# A nanobody against a tomato TF-B3 domain-containing protein

The target, a TF-B3 domain-containing protein from Solanum lycopersicum: GRRKAITCKVRNVHDKYGADIFRSGRATQPKNPYFVAKMRAKMRNQLYVPIDVVRDYKLELPPTMIIRDSVGREFETKVNKWSNGTTWLVGGWRNLCRWNLVEKDDRCICEFVRGKCGRVLYLQIQVLYEGSNSHRNNK

The starting nanobody (VHH), numbered sequentially along its chain: EVQLVESGGGLVQAGGSLRLSCVASGITVGTAKLAWYRQPPGNERDWVATIGRKRIYYADSVKGRFTVSRDNAKNTLYLQMNSLEPEDTATYYCWDLVNEIWGQGTLVTVSS

Computed backbone of the complex, before any changes:
């Protein structure tokens, strides 16, 4: 099938935080496989990768993976796969959160950018800041 | 539109101090999420520090020597740089995390 055109076909846990963002135009829905994470106070140390996203898009995640912030800075993460089937990104995720001041209730759009062979090249992160009232001209 | 204008750069001897300013318009510095970055000659931009309402984070290479502060009345972000080393030579930029806007930069040259 054509995987790059079906970013909205799975409406499950990974998209429950993104629908209002894309509908309102606050951000453009990624064309690549993605998920939206809502940050909780303790999630700055590790990022959960929803199992449906990995399964449904047949993602092949290497033991280490590059994540990239909106200014193009790259952070190396370790991909931890637990016995219960869950996948977590650790290490560089904490640094990305510090550099980008990711806080509770912010949302992160996490897009898997793949090469021509379908292998994940990096995870592109866009932070949507919710608790700062930092919208243009709103203050 | 949002605009950031850096100033205060110049030539300084190693061990010296310098204070950079970033004057903002179109946003309120007191509530904004802002950062300082620097670009050494011939290299990519490196993160220096990030400031929000409650938290300030510093890169390890500047921790203890650089201090970020702001003056809400002047809508200005500051970077106080002490104990400068030649490795601190760079163009320094302020960055608005939310609006994704760069300033035009101010050059700091640290001579040995």
């Amino acid at each position: 099938g054509r995987r790059k055109a079906i970013t909205c076909k799975v409406r499950n846990v990974h998209d429950k935080y993104g629908a209002d963002i894309f509908r309102s135009g606050r951000a453009t829905q990624p064309k690549n496989p993605y998920f939206v994470a809502k940050m909780r106070a303790k999630m700055r140390n590790q990022l959960y990768v929803p199992i449906d996203v990995v399964r449904d898009y047949k993602l092949e995640l290497p033991p280490t993976m590059i994540i990239r912030d909106s200014v193009g800075r790259e952070f190396e993460t370790k991909v931890n796969k637990w016995s219960n089937g869950t996948t977590w990104l650790v290490g560089g995720w904490r640094n990305l959160c510090r550099w980008n001041l990711v806080e509770k209730d912010d949302r992160c759009i996490c897009e898997f950018v793949r090469g021509k062979c379908g292998r994940v090249l990096y995870l592109q992160i866009q932070v949507l800041y919710e608790g700062s009232n930092s919208h243009r001209n709103n203050k | 539109e949002v605009q950031l204008v850096e100033s205060g750069g110049g030539l300084v001897q190693a061990g010296g101090s310098l204070r950079l300013s970033c004057v903002a318009s179109g946003i309120t510095v007191g509530t904004a999420k802002l950062a300082w970055y620097r670009q050494p000659p011939g290299n990519e931009r490196d993160w220096v520090a990030t400031i929000g309402r409650k938290r300030i984070y510093y890169a390890d290479s500047v921790k203890g020597r650089f201090t970020v502060s702001r003056d809400n009345a002047k809508n200005t972000l500051y970077l106080q740089m002490n104990s400068l080393e030649p490795e601190d030579t760079a163009t320094y930029y302020c960055w608005d995390l939310v609006n994704e806007i760069w300033g035009q930069g101010t050059l700091v040259t640290v001579s040995s």

All structures and binding outcomes here are computed predictions, not measurements.

## Trial 1: K33R

Arginine replaces K33 in the binder's CDR1. The lysine hydrogen-bonds to the backbone of target L101, packs against L101 and Y129, and forms a salt bridge with E103.

The substitution is predicted to be highly damaging, and the starting design stays. The variant has no reliably placed complex. Since the charge is preserved, the broader guanidinium group may be a poor fit where lysine's compact tip sits.

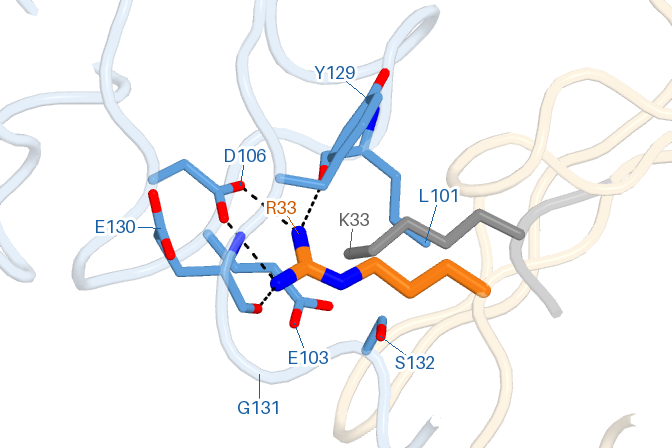
K33R beside target L101, E103, D106 and Y129, with the old side chain gray, the new one orange and the target's residues blue. Each close-up shows one of several predicted models, with close polar atoms joined by dashes; the discussion ignores those that don't recur across predictions.

## Trial 2: T50I

The binder's T50, in CDR2, hydrogen-bonds to the backbone of target W99 and rests against L101. Here it becomes isoleucine.

This variant underperforms the starting design by a wide margin in silico and is dropped. Its position on the target is uncertain. Isoleucine is larger and has no hydroxyl, so it may both crowd the site and leave a backbone group without a partner.

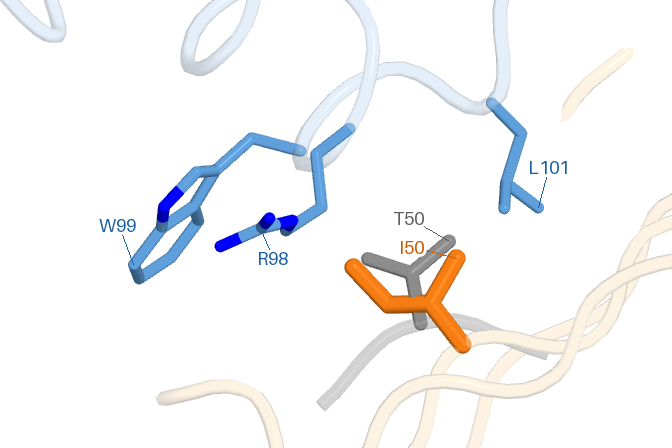
T50I with target R98, W99 and L101.

## Trial 3: E100R

In the binder's CDR3, E100 only grazes target S70. Arginine reverses its charge.

The variant is predicted to bind more tightly and becomes the best design so far. R100 brushes target S70 and Q126, too lightly to explain the gain. One possibility is that losing a negative charge suits the neighborhood of target D69.

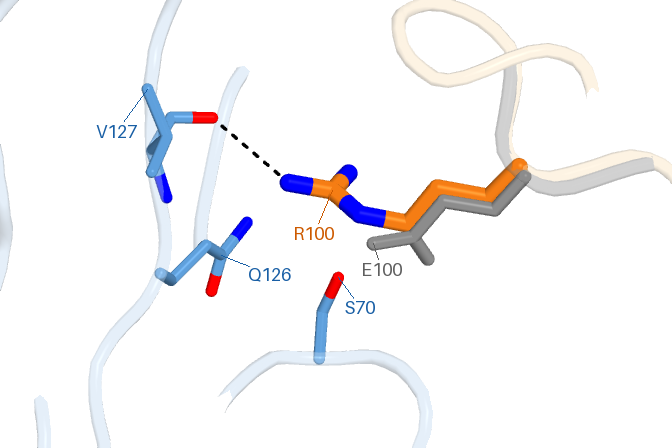
E100R near target S70, Q126 and V127.

## Trial 4: R55S

Serine replaces R55 in CDR2 of the binder, which now carries E100R. The arginine lies close to another positive side chain, target R44.

Predicted binding is much weaker, so R55 is kept. S55 makes only glancing contact with target L101 and E103. Removing a like-charge pair would ordinarily seem helpful, which suggests that the arginine contributes something its direct contacts do not reveal.

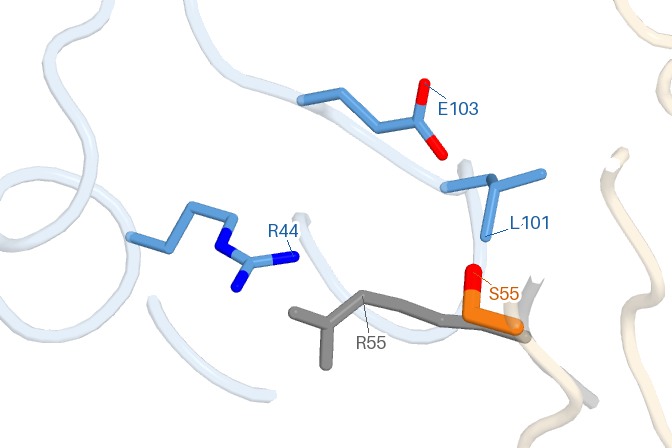
R55S among target R44, L101 and E103.

## Trial 5: T50S

In the best design so far, the binder's T50 hydrogen-bonds to the backbone of target W99 and packs against both W99 and L101. Serine removes its methyl group.

The substitution is predicted to be advantageous, and it is carried forward alongside E100R. S50 keeps the hydrogen bond and the L101 contact but no longer packs against W99. Taken with T50I, this suggests a tight space that accommodates a hydroxyl best when little else comes with it.

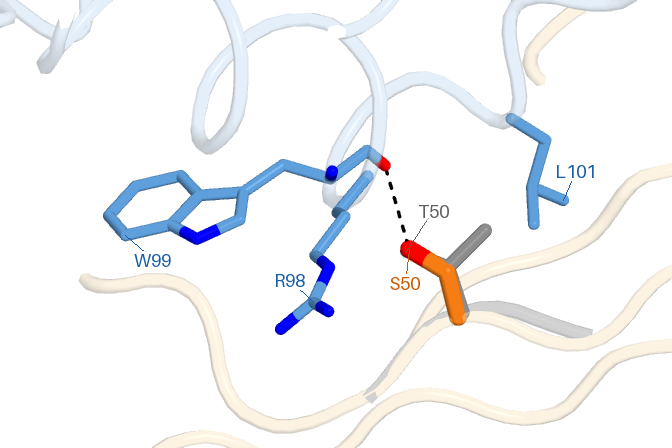
Target R98, W99 and L101 around the T50S substitution.

## Trial 6: R53L

The binder's R53, in CDR2, touches target N133 only lightly. Leucine puts a neutral, hydrophobic side chain in its place.

The change is predicted to be tolerated, but offers no gain and is not adopted. L53 has no consistent contact with the target, so this position probably contributes little.

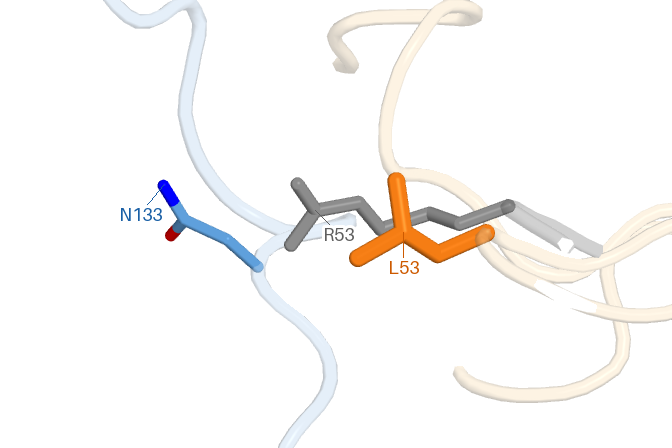
R53L and target N133.

## Trial 7: R55N

Asparagine, a neutral amide, replaces the binder's R55, the CDR2 residue near target R44.

In silico, the variant greatly underperforms the best design so far and is set aside. N55 hydrogen-bonds to target E103, and binder V98 gains packing against target S132, but framework residue Y37 loses its contact with target V71. The new contacts evidently do not make up for what is lost. As with serine, a shorter, uncharged side chain does not stand in for arginine.

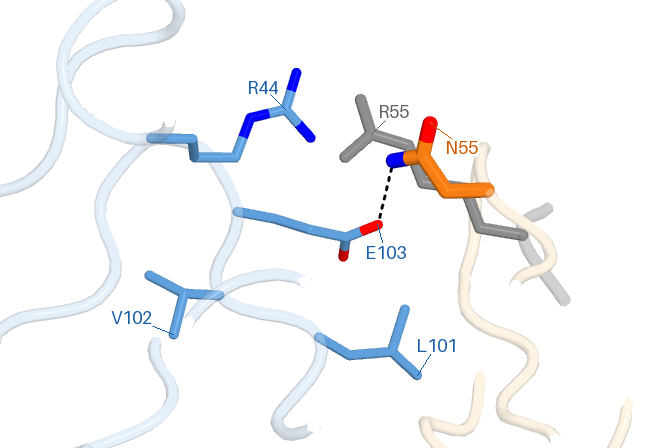
R55N with target R44, L101, V102 and E103.

## Trial 8: Y57R

Y57, in the binder's CDR2, packs against target R98 and L101. This trial exchanges it for arginine.

Much weaker binding is predicted, and the tyrosine stays. No dependable binding arrangement emerges. An aromatic ring can lie against both an arginine and a leucine, so the substitution plausibly gives up that packing while bringing a positive charge up to target R98.

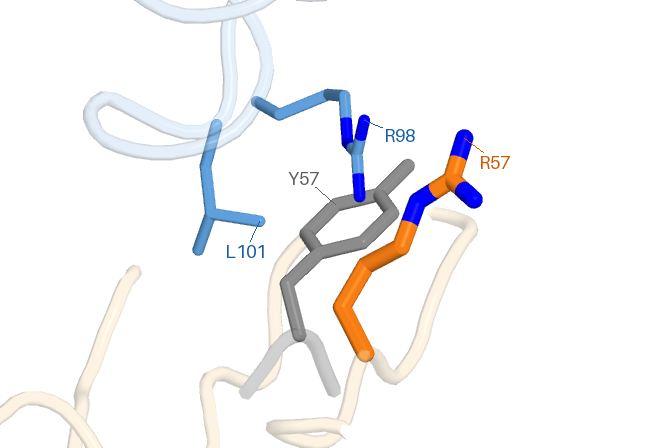
Y57R next to target R98 and L101.

## Trial 9: Y57M

Methionine, flexible and nonpolar, takes the place of the binder's Y57 and its ring contacts with target R98 and L101.

The substitution is predicted to be severely damaging and is discarded. The binder shifts, and M57 packs against target W99 instead. Binder K33 trades packing on target L101 for E103, W47 meets target R73, and R55 approaches the like-charged target R98. The salt bridge from binder D46 to target R73 and the hydrogen bond from binder S50 to target W99 both disappear. Hydrophobicity alone seems insufficient here, and the flat ring may be needed to hold the binder in register.

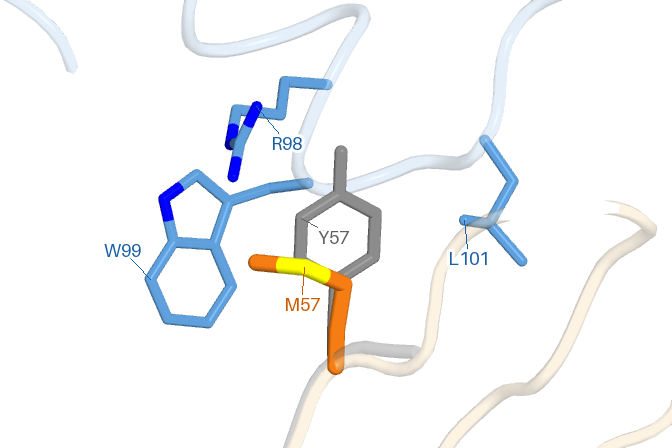
Y57M with target R98, W99 and L101, the old binder superimposed on the new pose.

## Trial 10: L97F

The binder's L97, in CDR3, nestles against target N100, L101 and Y129. Phenylalanine enlarges this side chain.

The variant is predicted to bind far more weakly, so leucine remains. F97 touches the same residues, but the binder moves. Its Y37 leaves target V71 for W99, its V98 reaches target S132, and the D46 salt bridge and S50 hydrogen bond are lost. The ring probably needs more room than leucine, displacing the rest of the interface.

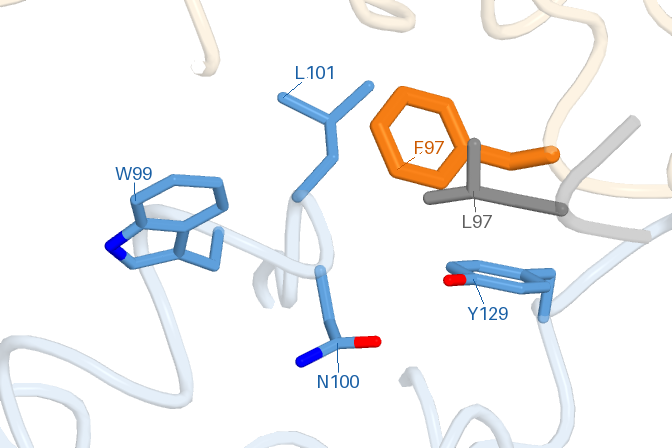
L97F amid target W99, N100, L101 and Y129.

## Trial 11: Y57W

Tryptophan offers a larger ring system in place of the binder's Y57, which lies against target R98 and L101.

It underperforms sharply in silico and is not retained. In a shifted complex, W57 keeps only the L101 contact. Binder R53 now packs against target E103 and forms backbone-mediated hydrogen bonds with E103 and K104. Meanwhile, framework residues Y37, D46 and W47 lose their contacts with target V71, R73 and W99, respectively. Together, the variants at position 57 suggest a need for tyrosine's particular size and shape.

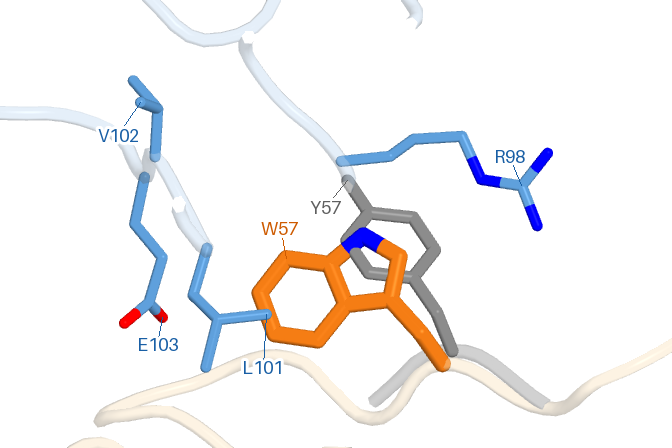
Y57W with target R98, L101, V102 and E103, the old binder overlaid on the new pose.

## Trial 12: I27Q

Glutamine replaces I27, a residue in the binder's CDR1 with no persistent target contact.

Predicted binding is essentially unchanged, and the best design so far stands. Q27 just reaches target S134, apparently too marginal a contact to matter.

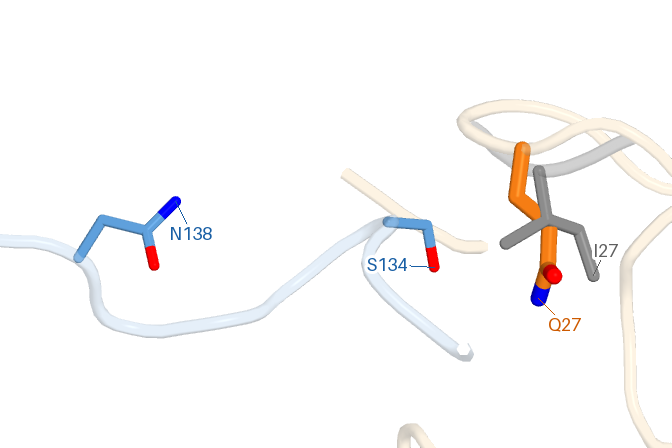
I27Q near target S134 and N138.

## Trial 13: G26T

The binder's G26, also in CDR1, makes no regular contact with the target. Threonine adds a branched side chain.

This substitution is predicted to be tolerated without benefit, and glycine is kept. The backbone of T26 hydrogen-bonds to target R136. That residue lies near the end of the target chain, where a possibly mobile segment may offer little stabilization.

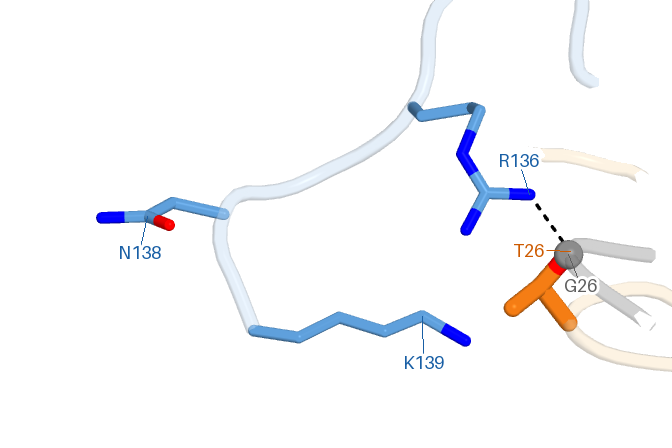
G26T alongside target R136, N138 and K139.

## Trial 14: T28R

Arginine is placed at the binder's T28, another CDR1 residue without a lasting partner on the target.

The variant performs about as well in silico as the best design so far and does not replace it. R28 finds no stable partner either, consistent with this stretch lying outside the main interface.

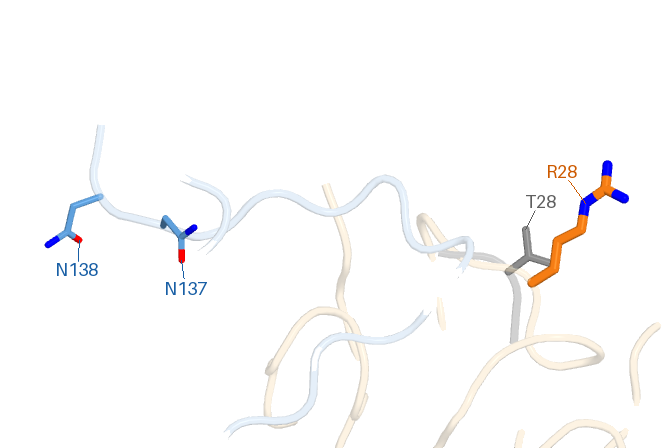
T28R with target N137 and N138.

## Trial 15: K33R

K33R is now made in the binder carrying T50S and E100R. Here the lysine hydrogen-bonds to the backbone of target L101, packs against L101 and Y129, and forms salt bridges with E103 and D106.

The variant is predicted to bind much more weakly, and lysine stays. R33 retains those interactions, adding packing against target E103 and a hydrogen bond to the E130 backbone. Binder R53 also engages target E103 through packing, a salt bridge and a backbone hydrogen bond. However, the binder shifts, losing the Y37 packing, the D46 salt bridge and the S50 hydrogen bond. Arginine seems to fit only by moving the binder, so a richer local network comes at the expense of the wider interface.

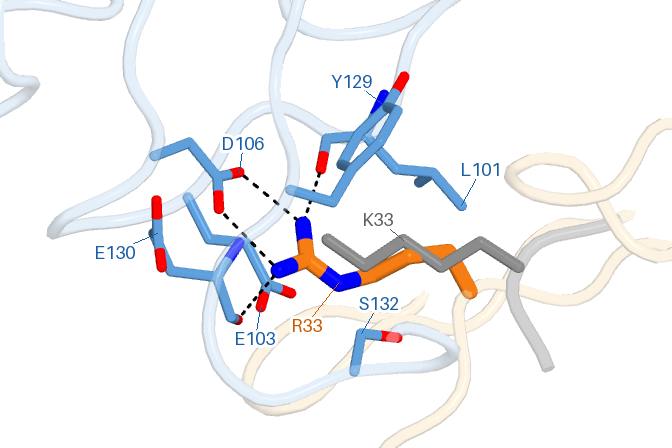
K33R surrounded by target L101, E103, D106, Y129, E130 and S132.

## Trial 16: G52L

Leucine replaces G52 in the binder's CDR2, where the glycine makes slight contact with target L101.

The prediction is that this is very damaging, and it is not carried forward. The variant cannot be placed on the target with confidence. There may be no room for leucine here, or the loop may depend on glycine's backbone flexibility.

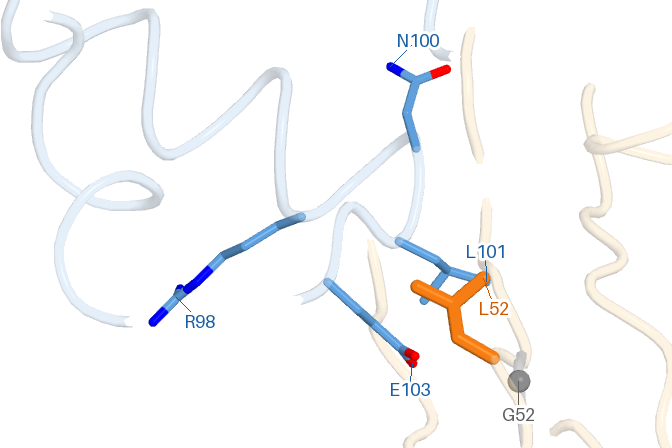
G52L with target R98, N100, L101 and E103, the variant superimposed on the earlier design's pose.

## Trial 17: R55E

Glutamate reverses the charge of the binder's R55, which sits near the positive target R44.

The variant heavily underperforms in silico, leaving R55 in place. E55 does form a salt bridge with target R44, and packs against R44 and E103. The backbones of binder residues 53 to 55 hydrogen-bond to target E103. Yet the binder again shifts and gives up its Y37 packing, D46 salt bridge and S50 hydrogen bond. Serine, asparagine and glutamate all suggest that arginine's length or charge helps maintain the original arrangement, although the contacts do not show how.

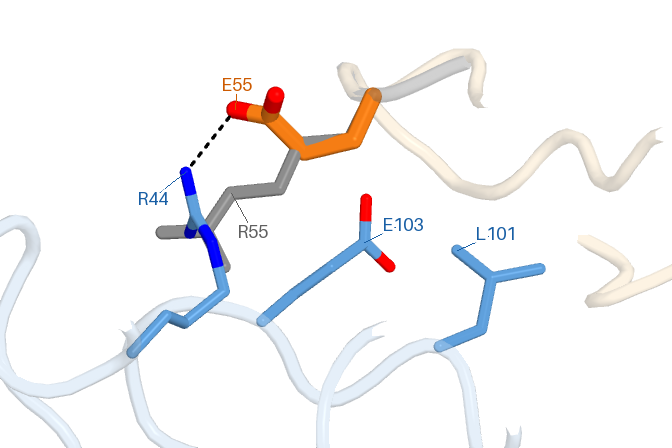
R55E with target R44, L101 and E103, the old binder laid over the new pose.

## Trial 18: N99Y

Tyrosine replaces N99 in the binder's CDR3, a residue with no sustained target contact.

Binding is predicted to be weaker, so asparagine is retained. Y99 makes no sustained contact either, leaving the loss unexplained. An indirect effect on the loop that carries binder L97 and V98 is possible.

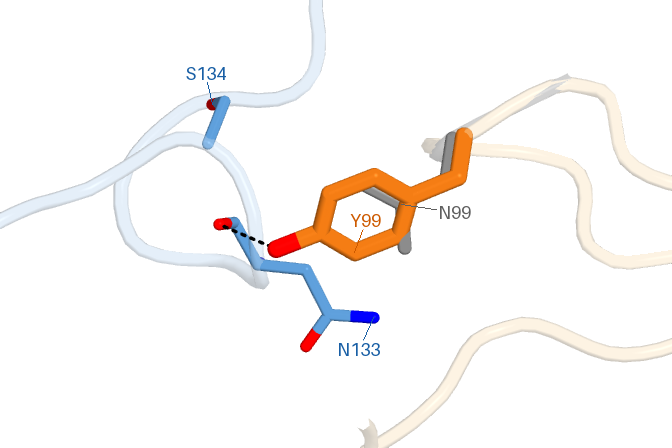
N99Y near target N133 and S134.

## The resulting design

The best design overall carries T50S and E100R: EVQLVESGGGLVQAGGSLRLSCVASGITVGTAKLAWYRQPPGNERDWVASIGRKRIYYADSVKGRFTVSRDNAKNTLYLQMNSLEPEDTATYYCWDLVNRIWGQGTLVTVSS

It far outperforms the starting nanobody in silico, and its interface is predicted with moderate confidence.

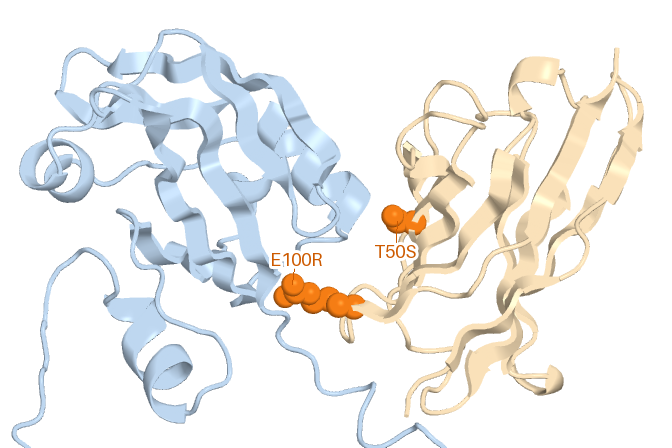
The whole final complex, with the target pale blue, the binder pale orange and the side chains that differ from the start as orange spheres.

## What this target wants from a binder

The modelled interface centers on target R98 to L101, together with E103, D106 and Y129. The predictions favor a binder that surrounds target L101 with closely fitted side chains: lysine at 33 to reach the acidic residues, serine at 50 to hydrogen-bond to the W99 backbone, glycine at 52, tyrosine at 57 and leucine at 97. They also favor arginine at binder positions 55 and 100, for reasons the contacts leave unclear.

The binder's framework supplies the rest of the main contact surface. Its Y37 and W102, joined by W95 of CDR3, cover target V71, its W47 packs against target W99, and its E44 and D46 pair with target R73. These positions are not varied here, but the Y37 and D46 contacts repeatedly vanish in poorly performing variants.

The predictions argue against extra bulk at binder positions 33, 50, 52, 57 and 97, against losing the ring at 57, and against tyrosine at 99. The substitutions tried at 26 to 28 and 53 make little difference. Above all, they favor preserving the fit of the whole interface over gaining a local hydrogen bond or salt bridge that moves the binder.